Designing a minibinder against a Rhizobium VirK family protein

The target is a VirK family protein from the bacterium Rhizobium. The site of interest combines an exposed loop with the neighboring strands.

The target sequence, which may be just one domain of the protein, is: MLRRLIGSSVALLVVFGPAPAQEPTRVPEFDEIVGALSQAKQVTVIIDFSRCIGSLDSAPPRILAGLKIQSFMVVDGDQIAFSDAHATLDKDGKPFTDYVRYHVNREGIVEIRHSMVHTGGLAIKPAETYRCSIGNAAHFIW

The starting binder, 64 residues long, is: DEIIRILKKLTESDDDEIANDAWFAYAFYLQENGKSLTPEEKKKFKEQHEKYQAKKDNEDDYFQ

Folding the sequences together gives this model.
């Protein structure tokens, strides 16, 4: 009905020529993300922490982070879990692990738990929790 | 408005999981409307989250 009559006349009217800068990047649904991961596509998540809601009383850090998701779990069909960890040194040369855990729920929220742990298991400081909405603070790309 | 009133009431729930989720939802709602938690609200949120996290850690010692 419908879409095609507009297409006949109005498609030209859309004057797509100039940059339709307003064409929104589509925010993928949870099941689309699961599908991409399950089909072994290279899925990257970009997190703008400044737009996340953090559990500390300080402002969220002004950090833009990216992770190519290599290992993941889908738990109970309603959560995607993945993590990133790397060993490094603090400013005093002491070794620690920077550990970040990600949980994506069906409501389009990425919960991020960030921990820094000295070698030997002692936490450097309390774990930080962030919740980041997909399409605003968290962007899945493939 | 009505949504803010409901969310703020839920942040005071006796169920720490409900209160924790309500704090995040309230903060998200404010952010969607170009607002943010007041400094006093952020302090209460932090305290509630720490209470929730400590309780969860005690219940799941095996995992954390």
């Amino acid at each position: 009905m419908l879409r095609r009559l507009i297409g006949s006349s109005v498609a030209l009217l859309v004057v797509f020529g100039p940059a339709p800068a307003q064409e929104p990047t589509r925010v993928p649904e949870f099941d689309e993300i699961v599908g991409a991961l399950s089909q072994a596509k290279q899925v990257t998540v970009i997190i703008d922490f400044s737009r996340c809601i953090g559990s500390l009383d300080s402002a969220p850090p002004r950090i833009l982070a990216g992770l190519k998701i290599q290992s993941f779990m889908v738990v109970d069909g309603d959560q995607i879990a993945f993590s990133d960890a790397h060993a490094t040194l603090d400013k005093d040369g002491k070794p620690f692990t920077d550990y970040v855990r990600y949980h994506v729920n069906r409501e389009g929220i990425v919960e991020i738990r960030h921990s820094m742990v000295h070698t030997g298991g002692l936490a450097i400081k309390p774990a930080e929790t962030y919740r980041c909405s997909i399409g605003n603070a968290a962007h899945f790309i493939w | 408005d009505e949504i803010i009133r409901i969310l703020k009431k839920l942040t005071e729930s006796d169920d720490d999981e409900i209160a924790n989720d309500a704090w995040f939802a309230y903060a998200f709602y404010l952010q969607e409307n170009g607002k943010s938690l007041t400094p006093e609200e952020k302090k209460k949120f932090k305290e509630q989250h720490e209470k929730y996290q400590a309780k969860k850690d005690n219940e799941d010692d095996y995992f954390q």

The effect of every edit is inferred from modelling, so structures and outcomes alike are computed rather than measured.

The target's loop runs from Cys52 to Asp57, while its strands supply Ile109, Arg113, Thr129 and Arg131. The binder's second helix rests Phe24, Ala27, Phe28 and Gln31 on target Ile53, and pairs Asp21 with target Arg131. Its third helix follows the loop with Lys42, Phe45, Lys46 and His49. Each candidate is built on the best design so far, the current lead, and compared with it.

The first candidate has glutamate in place of Asp21 and threonine in place of Phe45. For binding to the target, the pair is predicted to be very harmful. Asp21 forms a salt bridge with target Arg131, and Phe45 lies against target Ser55. Glutamate keeps the charge but lengthens its reach, while threonine gives up the ring. No reliable pose emerges, and either edit could be responsible.

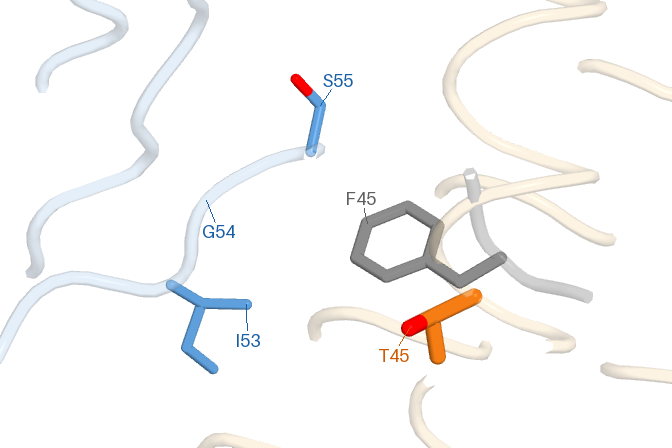
Threonine in place of binder Phe45 near target Ile53, Gly54 and Ser55, with the old side chain gray, the new one orange and the target's residues blue. In every panel, a dashed line is a polar contact in that particular model; only those that persist from model to model count as bonds in the text.

Next come leucine in place of Phe24 and methionine in place of Lys42. The predicted effect is strongly unfavorable. Phe24 spans target Ile53 and Arg131, and Lys42 touches target Asp57. The edits remove a flat ring from one helix and a positive charge from the other, and the binder no longer settles convincingly on the site.

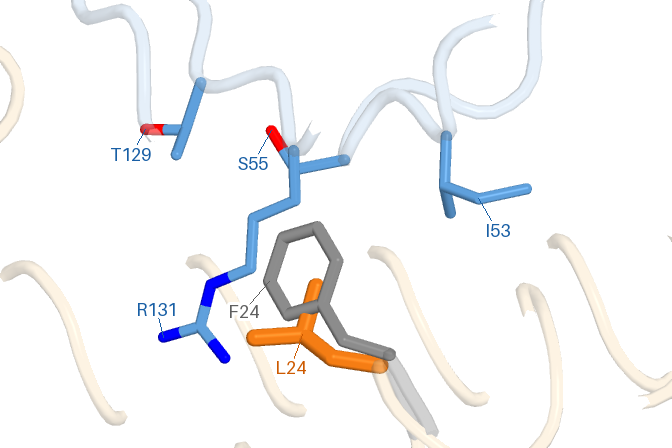
Leucine in place of binder Phe24, overlaid on the earlier pose near target Ile53 and Arg131.

Leucine in place of Phe45, with glutamate in place of Lys46, is expected to be very unfavorable for binding. Lys46 lies along target Leu56 and Asp57, so glutamate would bring two acids together. That repulsion is a plausible cause, as is the lost ring beside target Ser55, but the modelled complex is too uncertain to tell.

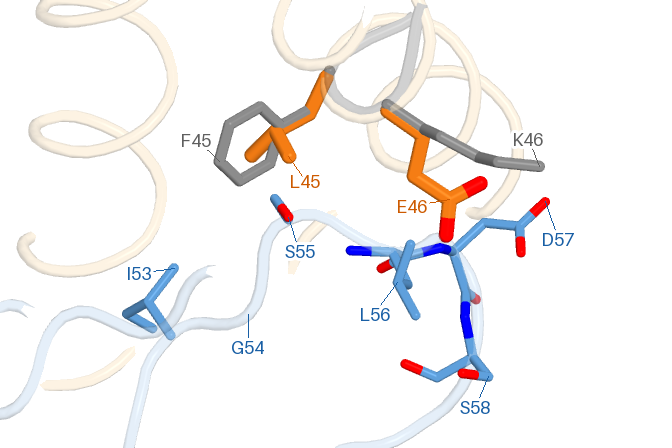
Glutamate in place of binder Lys46 and leucine in place of Phe45, overlaid on the earlier pose along target Ile53 to Ser58.

For binding to the target, tyrosine in place of Lys42 is predicted to do great harm. This edit alone leaves the binder without a trustworthy pose. A flexible, positive side chain probably suits the neighborhood of target Asp57 better than a bulky, neutral ring does.

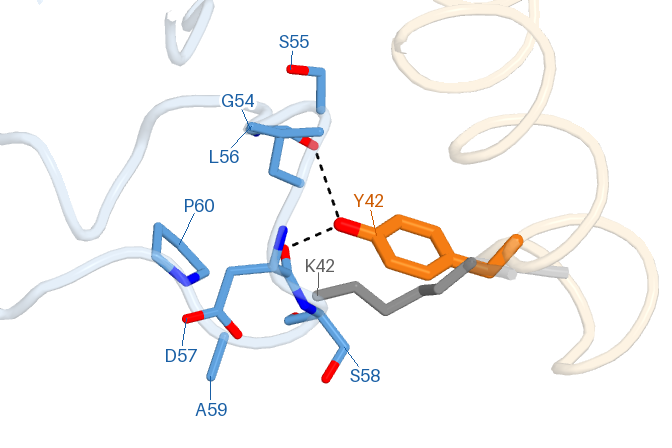
Tyrosine in place of binder Lys42 beside target Gly54 to Pro60.

With aspartate in place of Phe45, the computed effect is strongly unfavorable. A broad nonpolar face against target Ser55 becomes a short acid, and no dependable pose remains. Aspartate probably covers too little of the loop, and its charge would be costly to shield from water.

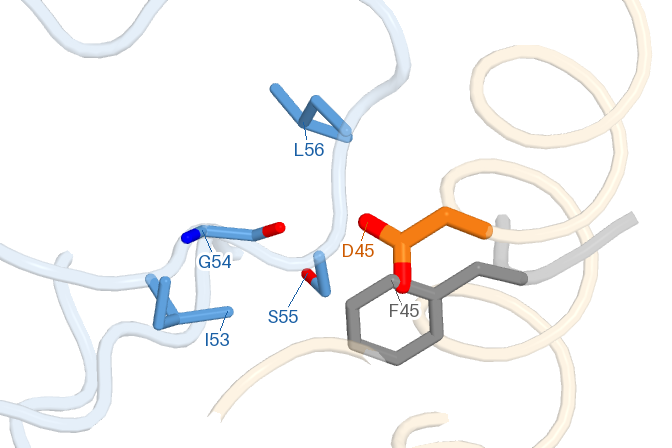
Aspartate in place of binder Phe45, overlaid on the earlier pose near target Ile53 to Leu56.

Glutamine in place of Phe24, with tyrosine in place of Gln64, is predicted to be very unfavorable for binding. The binder's placement becomes uncertain. Gln64, at the end of its tail, only grazes target Arg101, so the loss of Phe24's ring from target Ile53 and Arg131 is the likelier cause, though neither edit is tested alone.

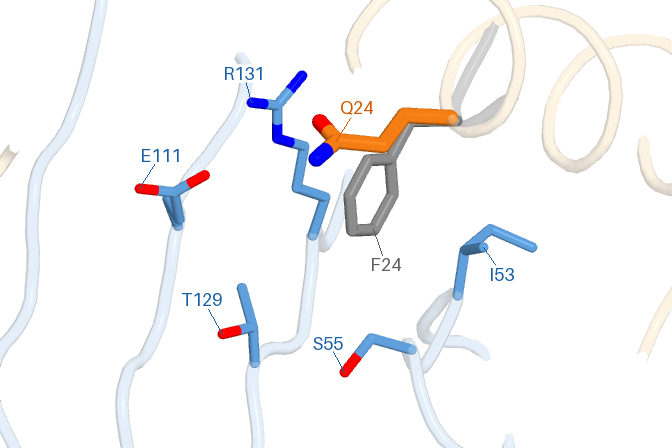
Glutamine in place of binder Phe24, overlaid on the earlier pose near target Ile53, Thr129 and Arg131.

For binding to the target, proline in place of Lys42 with tryptophan in place of Phe45 is modelled as very harmful. Proline removes the charge near target Asp57 and can disrupt a helix, while tryptophan needs more room beside target Ser55. With no credible pose, these explanations cannot be separated.

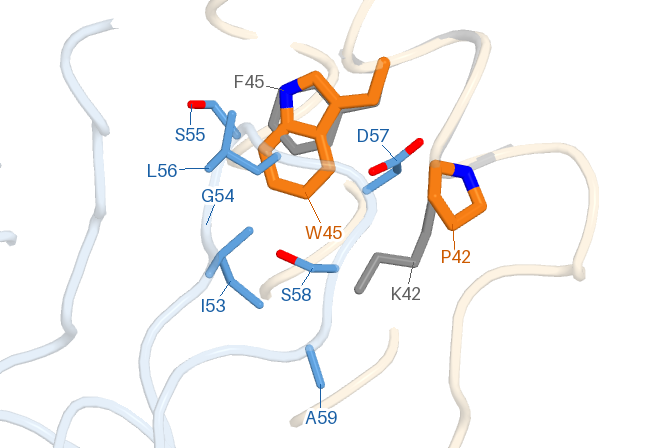
Tryptophan in place of binder Phe45 and proline in place of Lys42, overlaid on the earlier pose along target Ile53 to Ala59.

Another candidate has arginine in place of Gln53 and asparagine in place of Gln64. The predicted effect is favorable. Gln53 only brushes target Arg113 and Thr129, whereas the new arginine rests against Arg113. Two arginines can stack their flat ends despite their like charges, which may help here. Asn64 lightly touches target Phe82 and Arg101, and binder Phe63 gains contact with target Met73. Neither edit can be credited alone, and both enter the current lead.

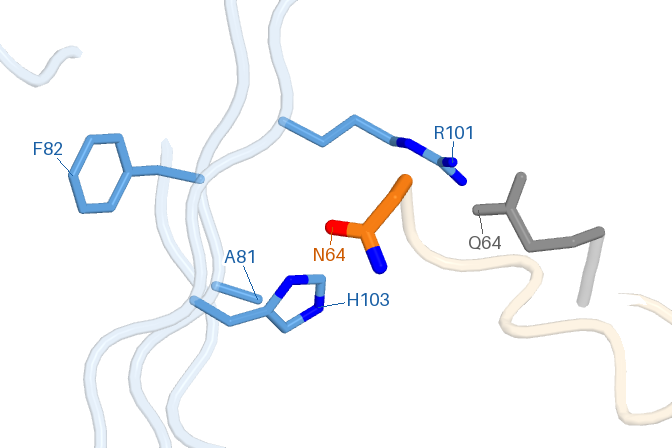
Asparagine in place of binder Gln64 near target Phe82 and Arg101, with the old binder overlaid on the new pose.

Arginine in place of Lys42 is predicted to be neutral for binding. It lies against target Asp57 just as lysine does, which fits the idea that either long, positive side chain can serve here. The current lead keeps its lysine.

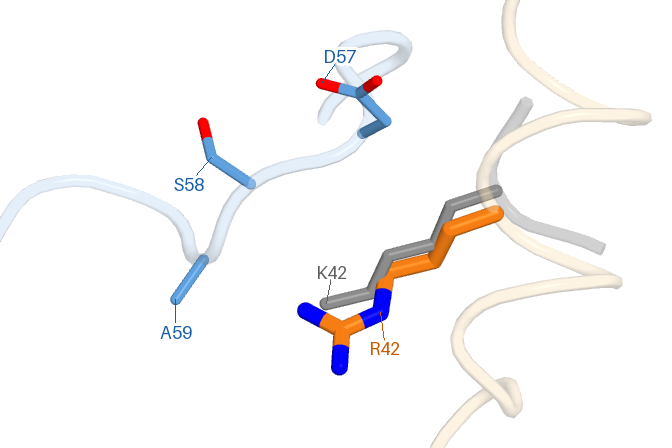
Arginine in place of binder Lys42 beside target Asp57, Ser58 and Ala59.

For binding to the target, alanine in place of Phe28 with glycine in place of Lys42 is expected to be very harmful. In the current lead, Phe28 covers target Ile53 and Arg131, and Lys42 meets target Asp57. Both edits strip away contact surface, glycine may also loosen the helix, and no clear pose results.

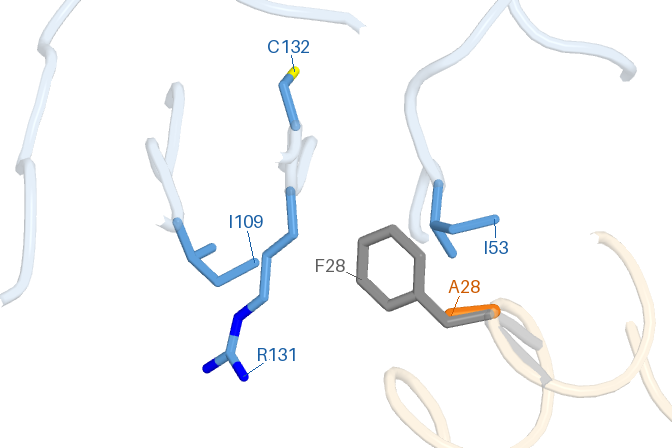
Alanine in place of binder Phe28, overlaid on the earlier pose near target Ile53, Ile109 and Arg131.

With isoleucine in place of Phe28 and arginine in place of Lys42, the computed effect is unfavorable. Ile28 still touches target Ile53 but no longer reaches Arg131. The binder shifts, with Arg42 hydrogen bonding to the backbone of target Gly54 and Leu56, and His49 to target Ser55. Since Arg42 alone is neutral, the shorter, branched isoleucine is the probable cause, and the extra hydrogen bonds do not compensate.

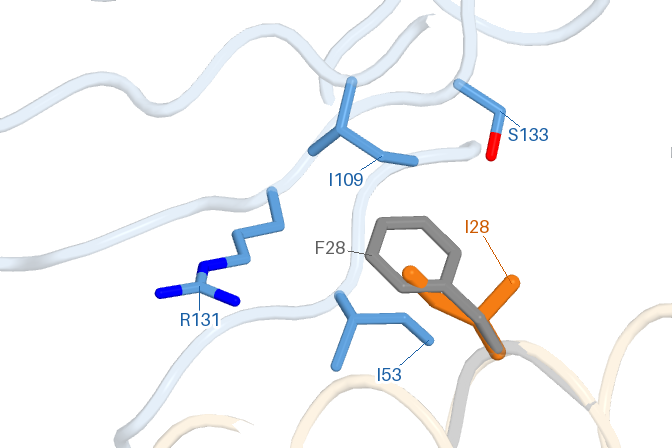
Isoleucine in place of binder Phe28 near target Ile53, Ile109 and Arg131, with the old binder overlaid on the new pose.

Arginine in place of Phe28, with lysine in place of Phe45, is predicted to be very unfavorable for binding. Two rings that cover the target's loop become positive side chains, one of them next to target Arg131. Lost packing and charge repulsion could both explain why no convincing complex forms.

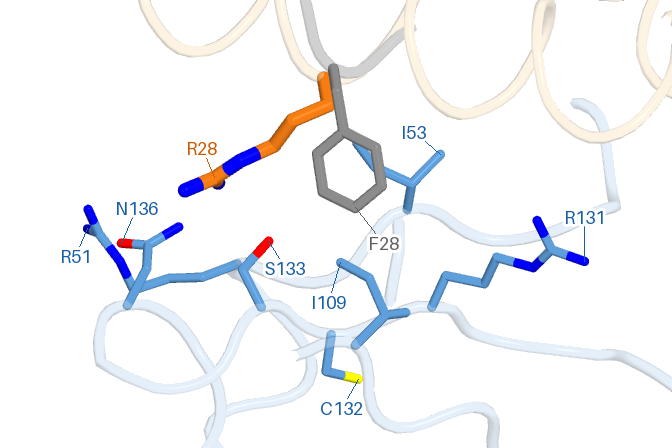
Arginine in place of binder Phe28 among target Arg51, Ile53, Ile109 and Arg131.

For binding to the target, isoleucine in place of Phe28 with lysine in place of Arg53 is modelled as very harmful. This time Ile28 comes with no reliable pose at all. Lysine keeps the positive charge near target Arg113 but lacks arginine's flat end, so it may keep the repulsion while losing the packing.

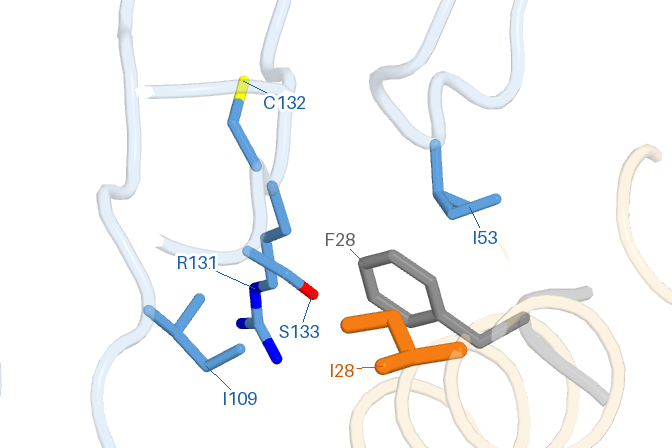
Isoleucine in place of binder Phe28 near target Ile53, Ile109 and Arg131.

Next are methionine in place of Phe28 and proline in place of Tyr62. The predicted effect is favorable. The pose shifts, and Met28 touches target Ile109 as well as Ile53 and Arg131. Its long, flexible, nonpolar chain may follow this surface better than a rigid ring or a short branch. Binder position 62 has no steady target contact either way, though proline could contribute by stiffening the tail. Both edits join the current lead.

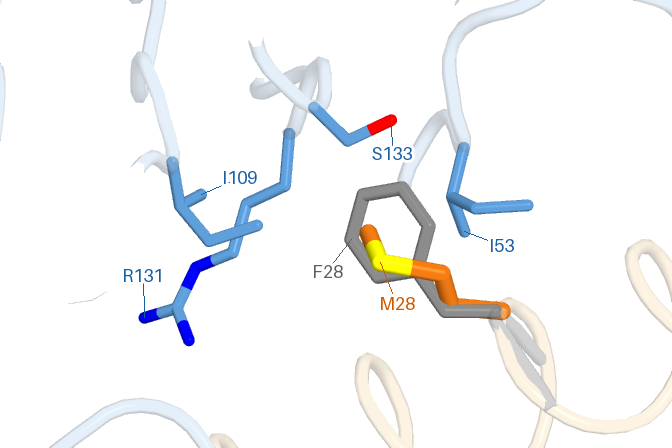
Methionine in place of binder Phe28 near target Ile53, Ile109 and Arg131, with the old binder overlaid on the new pose.

Arginine in place of Lys42, with leucine in place of Glu50, is expected to be favorable for binding. Glu50 has no lasting target contact, whereas Leu50 meets target Leu56, a natural hydrophobic pairing. As the binder shifts, Arg42 trades target Asp57 for contact with Ser58 and a hydrogen bond to Gly54's backbone, and His49 hydrogen bonds to target Ser55. Arginine's earlier neutrality points toward leucine, but the two may cooperate. Both are carried forward.

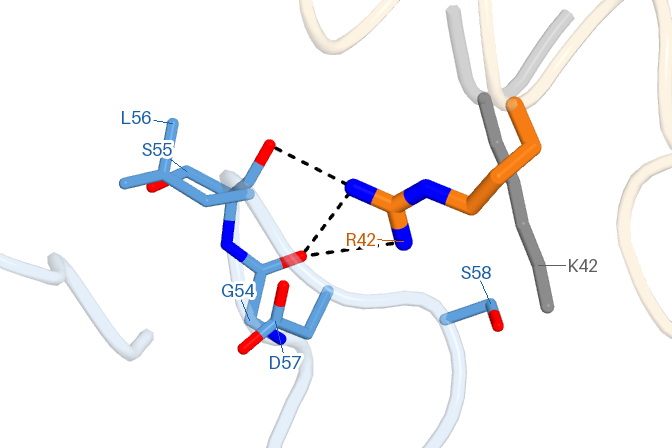
Arginine in place of binder Lys42 along target Gly54 to Ser58.

For binding to the target, alanine in place of Asn58 is predicted to be beneficial. Neither residue touches the target steadily, and the binder's own Asp57 actually loses a salt bridge to target Arg113, so the contacts do not explain the gain. Alanine favors helices and may steady the end of the third one. It stays in the current lead.

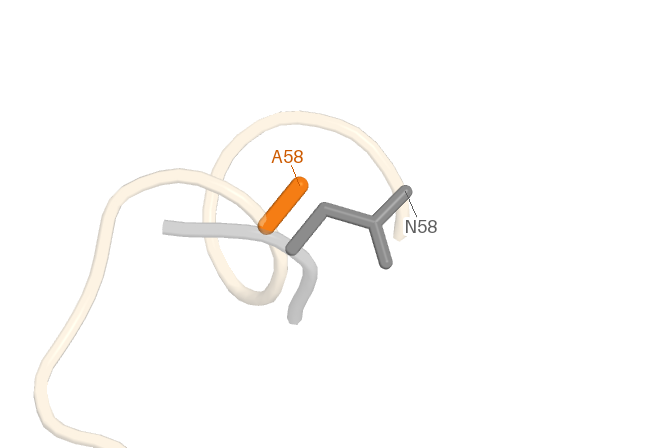
Alanine in place of binder Asn58, with no target residue close enough to be drawn.

With phenylalanine in place of Ala27 and glutamine in place of Arg53, the computed effect is strongly unfavorable. Ala27 sits against target Ile53, where a ring may not fit, and glutamine undoes the arginine pairing with target Arg113. Either could leave the binder without a secure pose.

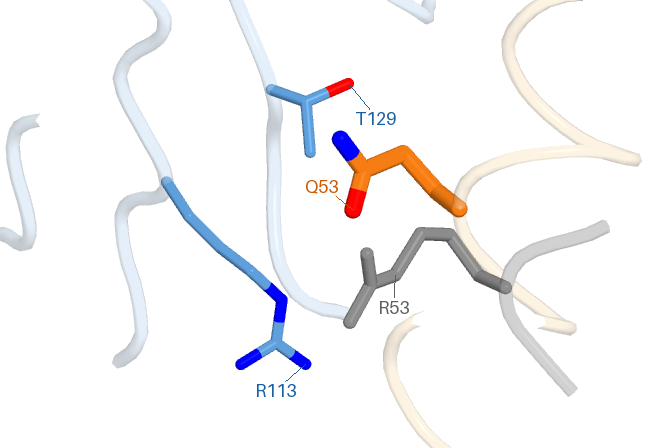
Glutamine in place of binder Arg53 near target Arg113 and Thr129.

Glutamate in place of Ala27 is predicted to be very unfavorable for binding. Glu27 still touches target Ile53, but Met28 loses target Arg131 and Phe45 loses the contact it has by now made with Ile53. Binder Asp57 regains its salt bridge to target Arg113 and Phe63 meets target Met73, without making up the difference. The larger, charged side chain appears to disturb the packing around Ile53.

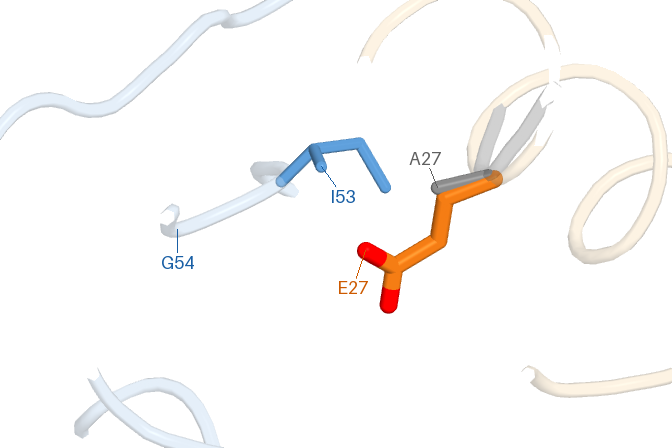
Glutamate in place of binder Ala27 near target Ile53 and Gly54, with the old binder overlaid on the new pose.

For binding to the target, leucine in place of Ala27 with tyrosine in place of Phe45 is expected to be very harmful. Both positions border target Ile53, with Phe45 also on target Ser55, and both edits add bulk. Crowding could explain the lack of a dependable pose, though the edits are not separated.

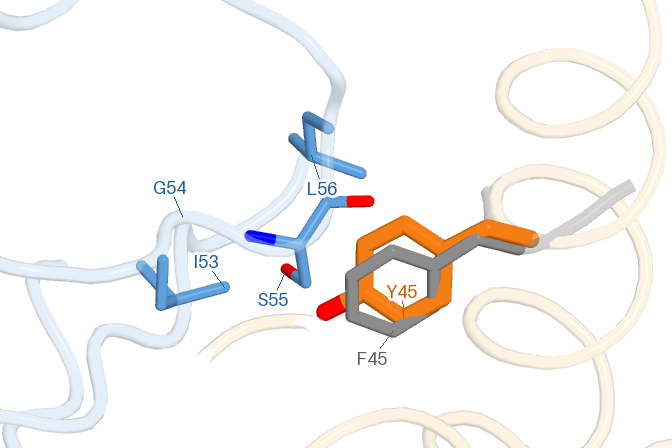
Tyrosine in place of binder Phe45, overlaid on the earlier pose near target Ile53 to Leu56.

The best design overall is the candidate that introduces Ala58. It carries Met28, Arg42, Leu50, Arg53, Ala58, Pro62 and Asn64, and its predicted binding is far better than the starting binder's, with a confidently modelled interface.

Its sequence is: DEIIRILKKLTESDDDEIANDAWFAYAMYLQENGKSLTPEERKKFKEQHLKYRAKKDAEDDPFN

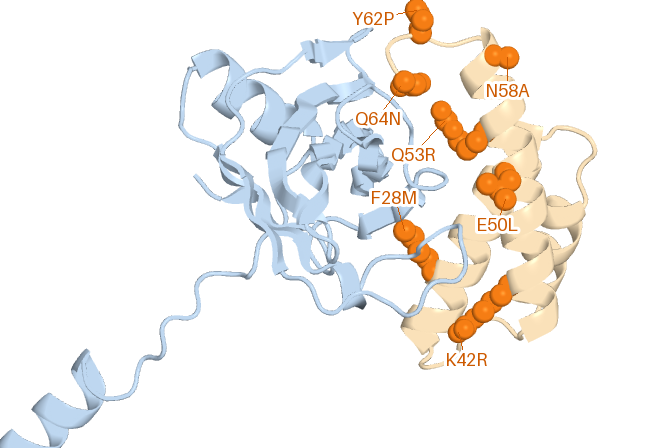
The whole final complex, with the target pale blue, the binder pale orange and the side chains that differ from the start as orange spheres.

The predictions favor a binder that encloses target Ile53 in closely fitted, mostly nonpolar side chains. That means phenylalanine at binder positions 24 and 45, a small alanine at 27 and a long, flexible methionine at 28, with Gln31 alongside. Phe24 and Met28 also reach target Arg131, which pairs with binder Asp21.

Along the rest of the target's loop, the models favor lysine or arginine at binder position 42 near Asp57, and Lys46 and a hydrophobic Leu50 against Leu56. Binder His49, never edited, hydrogen bonds to target Ser55 and Thr129, and binder Arg53 rests on target Arg113 despite their shared charge. Away from the interface, alanine is preferred to asparagine at binder position 58.

The clearest things to avoid, by these predictions, are an acid at binder position 27 or 45 and tyrosine at 42, each very damaging alone. Extra bulk at 27, a short or charged side chain at 28, an acid at 46, and replacing Phe24 or Arg53 also look risky, though that evidence comes from paired edits.